The target was a VOC family protein from Acinetobacter.

Target sequence: MRTRPRYFIYKGNLADMSNCFHLAYNVRDLNQCRDFYTKVLGCIEGRSTKTWIDLNFFGHQLSLHLGEPFSVSNTGLVDKYKVPMPHLGLILPMKEWEKLAQNLVAHHIQFIIPPSIRFKGKPGEQAIMFFSDPSGNPIEIKGFSNMTSIFAK

Starting minibinder sequence: QPSTPEEKEERKRIYEEMIQEVENKGPSEDKKRAVDVLLFLAKKTKNLKTIKALAEQLRQILNQ

Folding the sequences together gives this model.
């Protein structure tokens, strides 16, 4: 039996669908990155072929294709850090962020920005960590205690 | 999974050593943003391998 839709249908109103983000980029070694995304980050593997794989990336679709990764420039500014641009970002509830941070540290991930807090004591208070996948694709993970604060001014 | 008494004591020793290292180094305000999070995670974790890895990361930050 199909689970209940996340939205409702009634006359003149919104259909009960949810959106998810889709992103695709190249990796130099599909198997190495498959292992990183599934075993270290906890993504769920979907369809795959010899040259690409779909991942459930925390409820979004990330597709990895075998090929040369996109170029990055270390021109972004996050506090005193210069960070790679562009990068993939994910925002988690704080408890899920904490759990992921512990697992990344336990796997000896080399961070661009180690697990840390920004805007402590202010409305925009958030945890951050920044690293790369095995092909150098940059990833930033943020954590918020209150998800409505993502857009706080 | 519950820790053995030996693992619990080793985690406590590592955590206290991390605290002492931070006090001795007196990190700058910029470093404190990461140091405070690493200490928080180290106090919270029940996993001996995880606290050892957290201590390594802390030392890297303190020695930058």
């Amino acid at each position: 039996m199909r689970t209940r839709p996340r939205y409702f249908i009634y006359k003149g109103n919104l259909a009960d669908m949810s959106n998810c983000f889709h992103l695709a980029y190249n990796v130099r070694d599909l198997n190495q990155c498959r292992d990183f995304y599934t075993k270290v980050l906890g993504c769920i593997e979907g369809r795959s072929t010899k040259t690409w794989i779909d991942l459930n990336f925390f409820g979004h679709q990330l597709s990895l294709h075998l090929g040369e990764p996109f170029s990055v420039s270390n021109t972004g500014l996050v506090d005193k850090y210069k960070v790679p641009m562009p990068h993939l970002g994910l925002i988690l509830p704080m408890k899920e962020w904490e759990k992921l941070a512990q697992n990344l540290v336990a796997h000896h991930i080399q961070f661009i920005i180690p697990p840390s807090i920004r805007f402590k004591g202010k409305p925009g208070e958030q945890a951050i960590m920044f690293f790369s996948d095995p092909s150098g694709n940059p990833i930033e993970i943020k954590g918020f205690s209150n998800m409505t604060s993502i857009f706080a001014k | 999974q519950p820790s053995t008494p030996e693992e619990k004591e080793e985690r406590k020793r590592i955590y206290e050593e991390m605290i002492q290292e931070v006090e001795n180094k007196g990190p700058s305000e910029d470093k404190k943003r990461a140091v405070d999070v690493l200490l928080f995670l180290a106090k919270k974790t029940k996993n001996l391998k995880t606290i050892k890895a957290l201590a390594e990361q802390l030392r890297q930050i303190l020695n930058q």

All structures and effects on binding described here were computed, and should be read as plausible estimates rather than measurements.

In the mutant carrying Q57E and I61V, predicted recognition of the target was better. Both positions lay in helix 3 of the binder. Gln57 had only grazed the target's Ile109, Phe111 and Pro114, whereas Glu57 packed against Phe111; the smaller Val61 kept the contact that Ile61 had made with target Pro114. Firmer seating on this nonpolar loop may have helped, although the two replacements were not tested separately. This mutant became the parent sequence, the best design so far and the basis for further replacements.

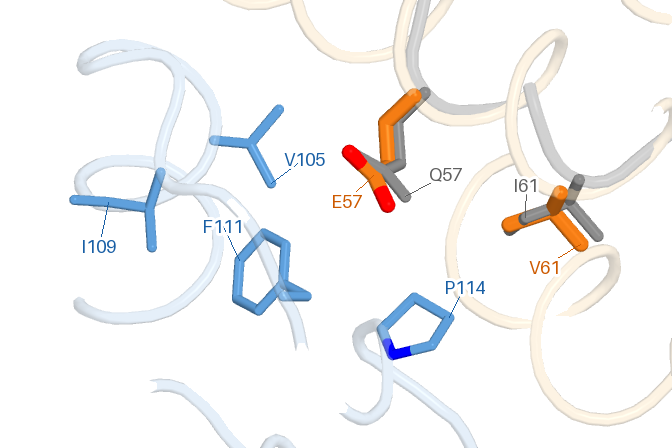
Q57E and I61V near target Val105, Ile109, Phe111 and Pro114, with old side chains in gray, new ones in orange and target residues in blue. Here and below, any dashes link polar atoms that lie close in one sampled model; the discussion ignores those that don't recur across predictions.

The binder was next altered by D30E and Q60K, and its modelled grip on the target tightened. In helix 2, Glu30 still rested against target Lys80 but lacked the salt bridge that Asp30 had formed with it. In helix 3, Lys60 brushed target Gln110, where Gln60 had made no lasting contact. These contacts did not readily explain the gain. Both replacements were carried forward.

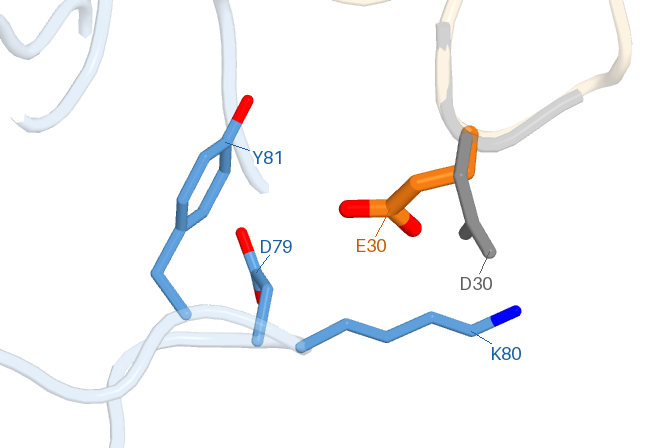
D30E beside target Asp79, Lys80 and Tyr81.

Relative to the parent sequence, V37M was predicted to bind better. Met37, in binder helix 2, touched the same target residues as Val37 had: Trp97, Pro115, Ser116 and Ile117. Binder Arg33 also gained packing against target Asp79. Methionine is longer and more flexible than valine and generally suits a helix better, so it may have fitted this largely hydrophobic patch more closely. V37M joined the parent sequence.

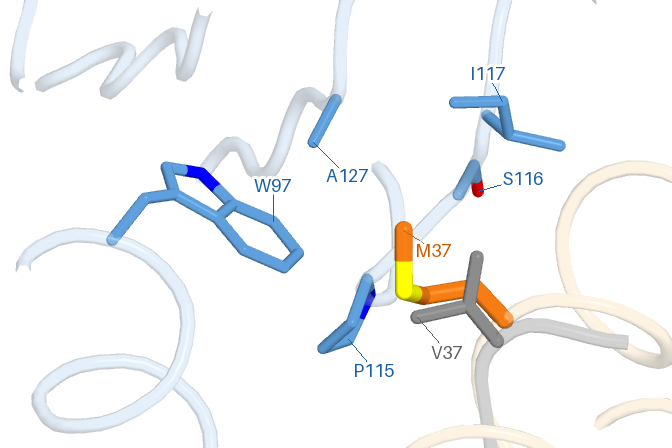
V37M among target Trp97, Pro115, Ser116, Ile117 and Ala127.

When E57D was modelled, it came out far behind the parent sequence and was discarded. Binder Glu57 had been packing against target Phe111 and Pro114, but the mutant could not be placed on the target with confidence. Aspartate has the same charge and one methylene group fewer, which suggested that charge alone was not enough. The shorter side chain may have offered less packing surface and been less favorable to the helix.

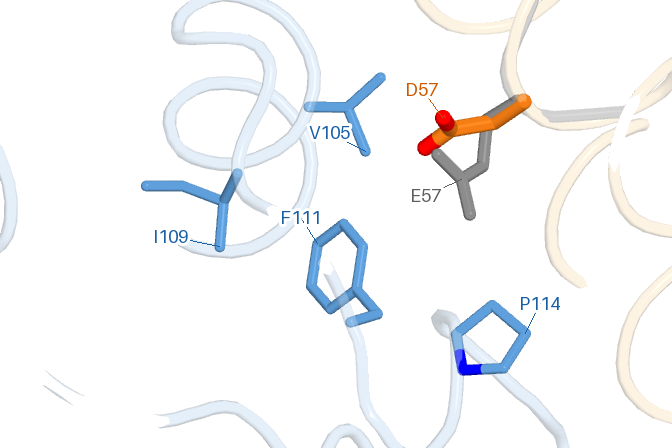
E57D, laid onto the parent's pose, near target Val105, Ile109, Phe111 and Pro114.

Two replacements were then made in binder helix 2, F40L and K44Y. The predicted outcome for binding was a decline. Phe40 had lain against target Glu98, and Lys44 had formed a salt bridge with it. Leu40 scarcely reached that glutamate, and the uncharged Tyr44 found no steady partner. Either loss could have been responsible, and neither replacement was kept.

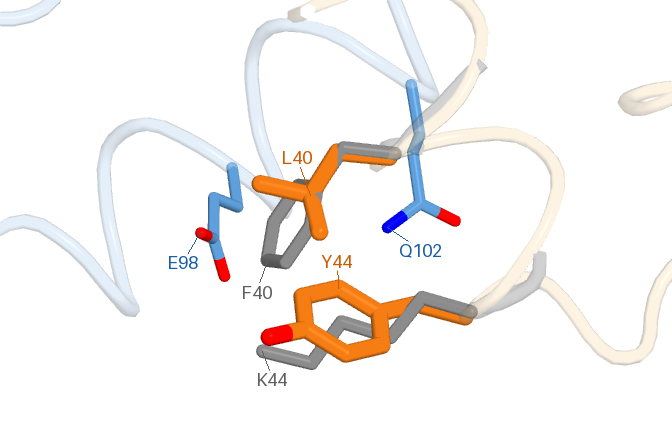
K44Y and F40L near target Glu98 and Gln102.

With A34R and T50I in the binder, predicted binding went down sharply. Ala34 of helix 2 had packed against target Pro114, and Thr50 of helix 3 against target Gln102. The mutant had no reliable bound arrangement, so its contacts could not be read. A long, charged arginine may have been hard to accommodate where a methyl group had sat, but the isoleucine could also have contributed. The parent sequence was retained.

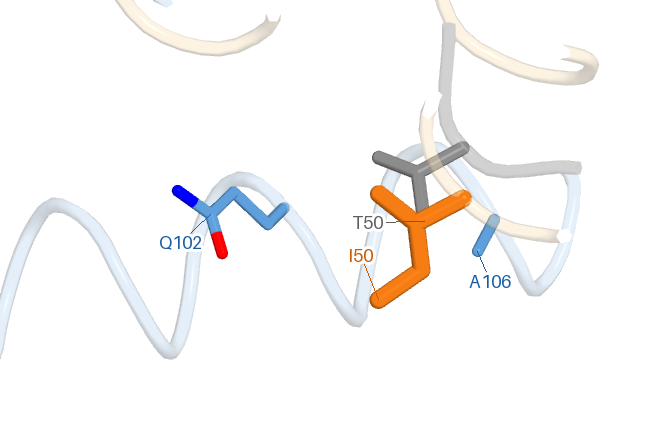
T50I near target Gln102 and Ala106.

In the mutant with A34T and M37I, computed recognition of the target was much poorer. Binder Thr34 kept the contact with target Pro114 and added a hydrogen bond to the backbone of Pro115, while Ile37 touched the same residues as Met37. Farther away, however, binder Thr45 lost its hydrogen bond to target Gln102, and binder Val61 left target Pro114. Two β-branched side chains on neighboring turns may have shifted the way helix 2 was seated. A new hydrogen bond had not ensured a better design, and the pair was dropped.

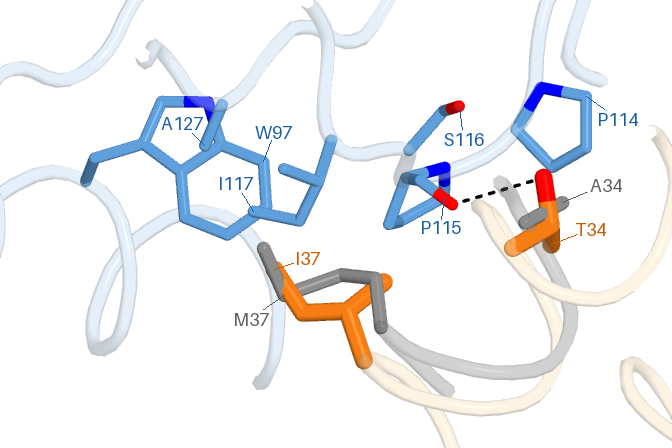
M37I and A34T near target Trp97, Pro114, Pro115, Ser116, Ile117 and Ala127.

The binder was altered by T45I, and its predicted hold on the target loosened. Thr45, in the loop between helices 2 and 3, had hydrogen-bonded to target Gln102. Isoleucine, which has no hydroxyl group, could only pack against it. Binder Thr50 gained a contact with target Ala106, but this apparently did not make up for the lost polar interaction. Thr45 was retained.

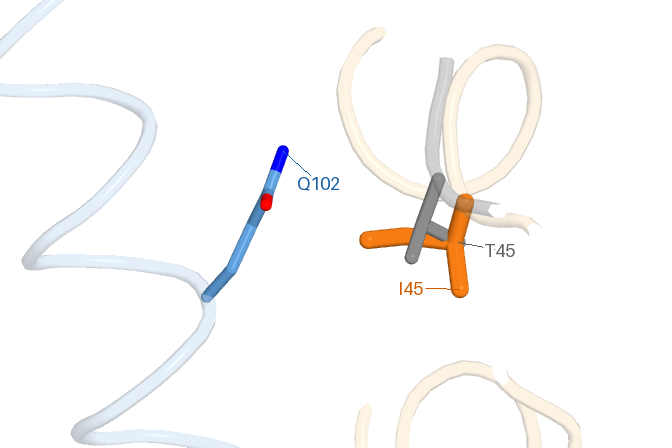
T45I beside target Gln102.

Compared with the parent sequence, the mutant with L41K and T50D was expected to bind far worse, and it was not pursued. Binder Leu41, in helix 2, had packed against target Glu98, and binder Thr50 against target Gln102. No dependable complex emerged for the mutant. Although a lysine near Glu98 might seem complementary, both replacements put charges at packing positions, where the cost of shedding water may have outweighed any attraction.

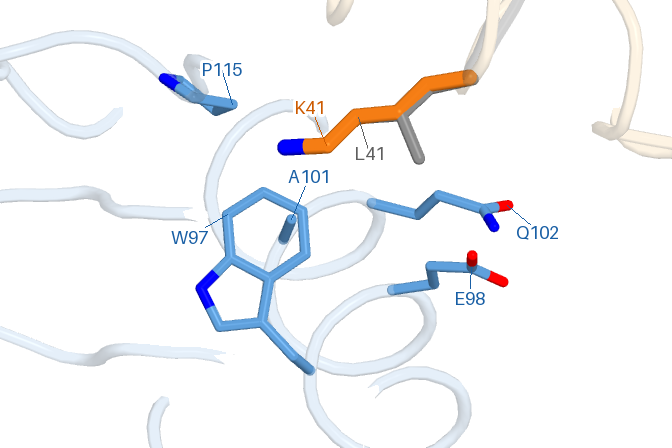
L41K, laid onto the parent's pose, near target Trp97, Glu98, Ala101, Gln102 and Pro115.

When M37V and E57F were tested together, the prediction fell well behind the parent sequence, which was kept. Binder Val37 retained the partners of Met37, and Phe57 reached target Val105 and Pro115 in addition to Phe111 and Pro114. Elsewhere, binder Asp36 lost its salt bridge with target Lys120, and binder Leu38 lost contact with Pro115. The return to valine undid an earlier gain, and the bulky ring may also have displaced helix 2 despite its own wider contacts.

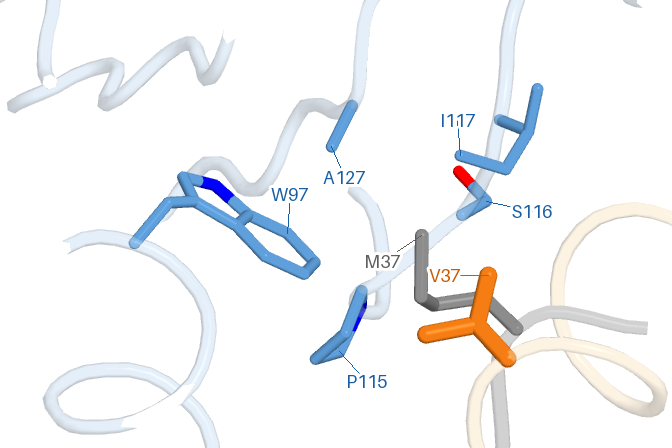
M37V among target Trp97, Pro115, Ser116, Ile117 and Ala127.

The next mutant carried R33W and L38M, both in helix 2, and the computed result was a decline in binding. Binder Trp33 gave up the salt bridge from Arg33 to target Asp79, but kept the backbone hydrogen bond with target Ile117 and packed against Asp79, Tyr81, Ile117 and Arg118. Binder Met38 touched target Pro114 as well as Pro115, the partner of Leu38. Broader contact thus brought no benefit, and the contacts did not establish which replacement was at fault. Both were discarded.

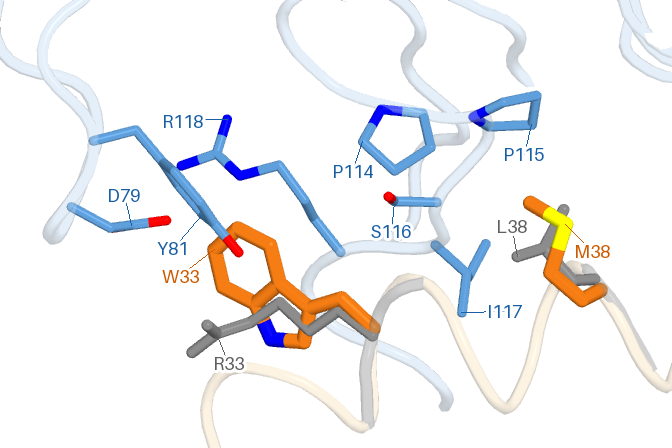
R33W and L38M near target Asp79, Tyr81 and the stretch from Pro114 to Arg118.

On making L54K and E57I in helix 3, predicted binding dropped steeply. Binder Leu54 had rested on target Val105, and binder Glu57 on target Phe111 and Pro114. The mutant's position on the target was uncertain. Lysine would have brought a charge against a nonpolar valine, while isoleucine is shorter than glutamate and branches close to the backbone; either could have spoiled the fit. The parent sequence stood.

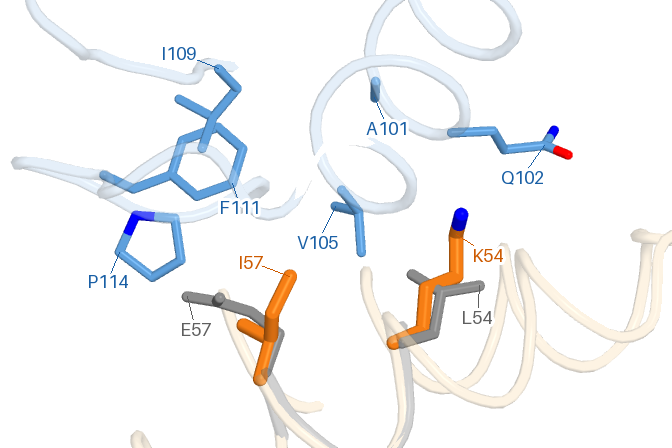
E57I and L54K, laid onto the parent's pose, near target Ala101, Gln102, Val105, Ile109, Phe111 and Pro114.

In the mutant bearing D36S and L41E, modelled recognition was far poorer, and it too was set aside. No convincing binding mode was found. In the parent sequence, binder Asp36 had paired with target Lys120, a salt bridge that serine cannot form. Binder Glu41 would have placed a negative charge beside target Glu98, where leucine had packed. Charges of both signs at position 41 had now accompanied large losses, though always with a second replacement.

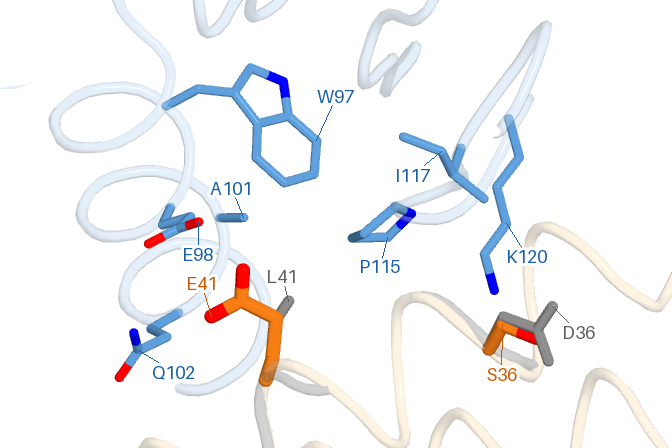
L41E and D36S, laid onto the parent's pose, near target Trp97, Glu98, Ala101, Gln102, Pro115, Ile117 and Lys120.

The binder was altered by K44I and T45K, and its predicted grip loosened greatly. Binder Ile44 packed against target Gln102 instead of forming the salt bridge from Lys44 to target Glu98. Binder Lys45 made no stable contact in place of the hydrogen bond from Thr45 to Gln102. The binder also sat differently on the target, suggesting that these polar links had helped to set its orientation. Neither replacement was adopted.

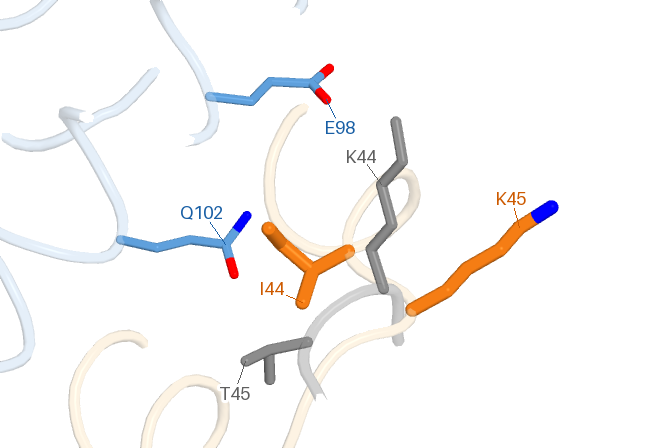
K44I and T45K near target Glu98 and Gln102.

Relative to the parent sequence, Q1S was predicted to bind about the same. Neither glutamine nor serine at the binder's N-terminus engaged the target, so there was little to gain or lose. Gln1 was left in place.

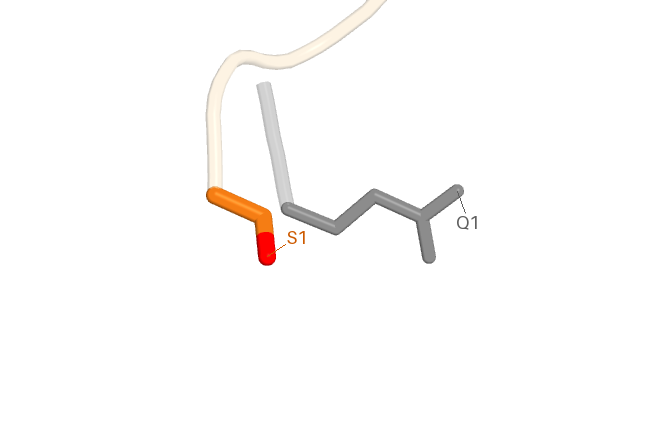
Q1S, with no target residue close enough to be drawn.

When L58F was modelled, it came out roughly level with the parent sequence and was not taken forward. Although it adjoined Glu57 in binder helix 3, position 58 made no steady contact with the target as either leucine or phenylalanine. The larger ring was apparently tolerated.

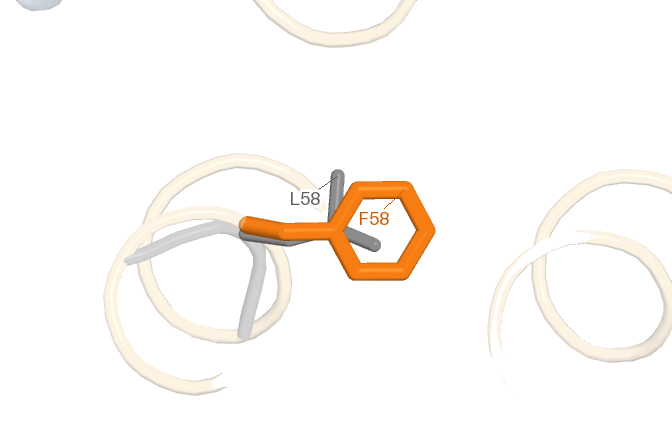
L58F, with no target residue near enough to appear.

A further mutant combined R33M and E56N, and the predicted outcome was essentially no change. Binder Met33 lacked the salt bridge to target Asp79, but packed against Asp79, Ile117 and Arg118 and preserved the backbone hydrogen bond with Ile117. In helix 3, Asn56 lost the hydrogen bond that Glu56 had made to target His108. Both side-chain interactions therefore seemed dispensable, or were offset by the new packing. This also made the missing salt bridge an unlikely sole cause of the decline in the Trp33 mutant. The parent sequence was unchanged.

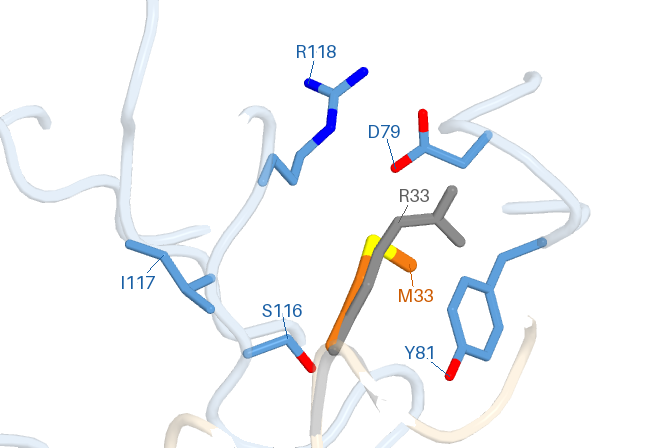
R33M near target Asp79, Tyr81, Ser116, Ile117 and Arg118.

With F40L and V61G in the binder, computed binding went down. Leu40 again made only marginal contact with target Glu98, although binder Lys44 now packed against that residue. Gly61 had no side chain to replace the contact of Val61 with target Pro114, and glycine also tends to destabilize helices. Both mutants containing F40L had fared worse, but it was never tested alone. This pair was not kept.

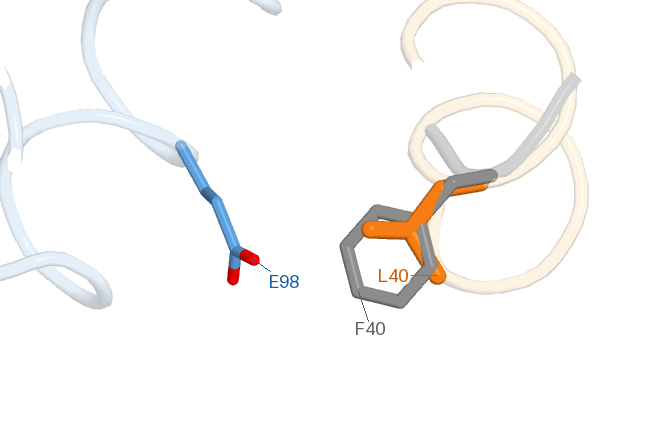
F40L beside target Glu98.

The best design overall was therefore the one carrying D30E, V37M, Q57E, Q60K and I61V. It was predicted to bind far better than the starting design, through a confidently modelled interface.

Final sequence: QPSTPEEKEERKRIYEEMIQEVENKGPSEEKKRAVDMLLFLAKKTKNLKTIKALAEELRKVLNQ

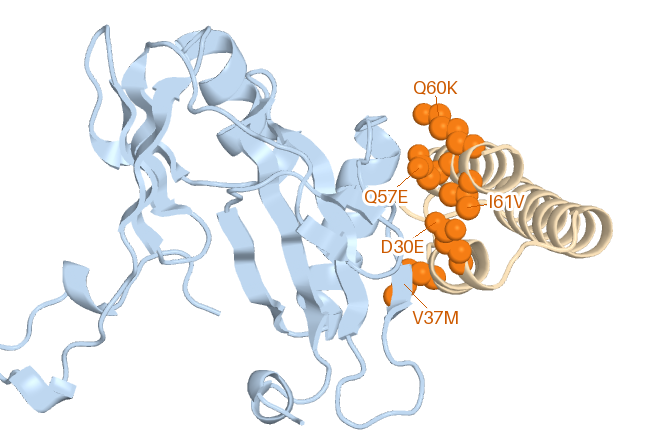
The final complex, with the target in pale blue, the binder in pale orange and side chains that differ from the start as orange spheres.

For this target, the predictions favored nonpolar packing from binder helices 2 and 3, flanked by polar links. Methionine was preferred to valine at binder position 37, against target Trp97 and Pro115 to Ile117. The best design also had a small Ala34 and nonpolar Leu38 and Val61 on the target's two prolines, Phe40 and Leu41 on target Glu98, Thr50 on target Gln102, and Ala53 and Leu54 on target Val105. Binder position 57, facing target Phe111 and Pro114, did best with glutamate and was sensitive even to aspartate.

Among the polar links, the predictions favored a hydrogen-bonding threonine at binder position 45 for target Gln102 and, less certainly, binder Lys44 for target Glu98 and binder Asp36 for target Lys120. Binder position 33 kept its backbone bond to target Ile117 with each side chain tried, and tolerated methionine, while positions 1 and 58 showed little preference. The predictions counted against charges at binder positions 34, 41, 50 and 54, β-branching at 34 and 37, large aromatic rings at 33 and 57, and glycine at 61, although most of this evidence came from paired replacements. Added contacts at one position were no guarantee of better predicted binding, especially when contacts elsewhere were lost.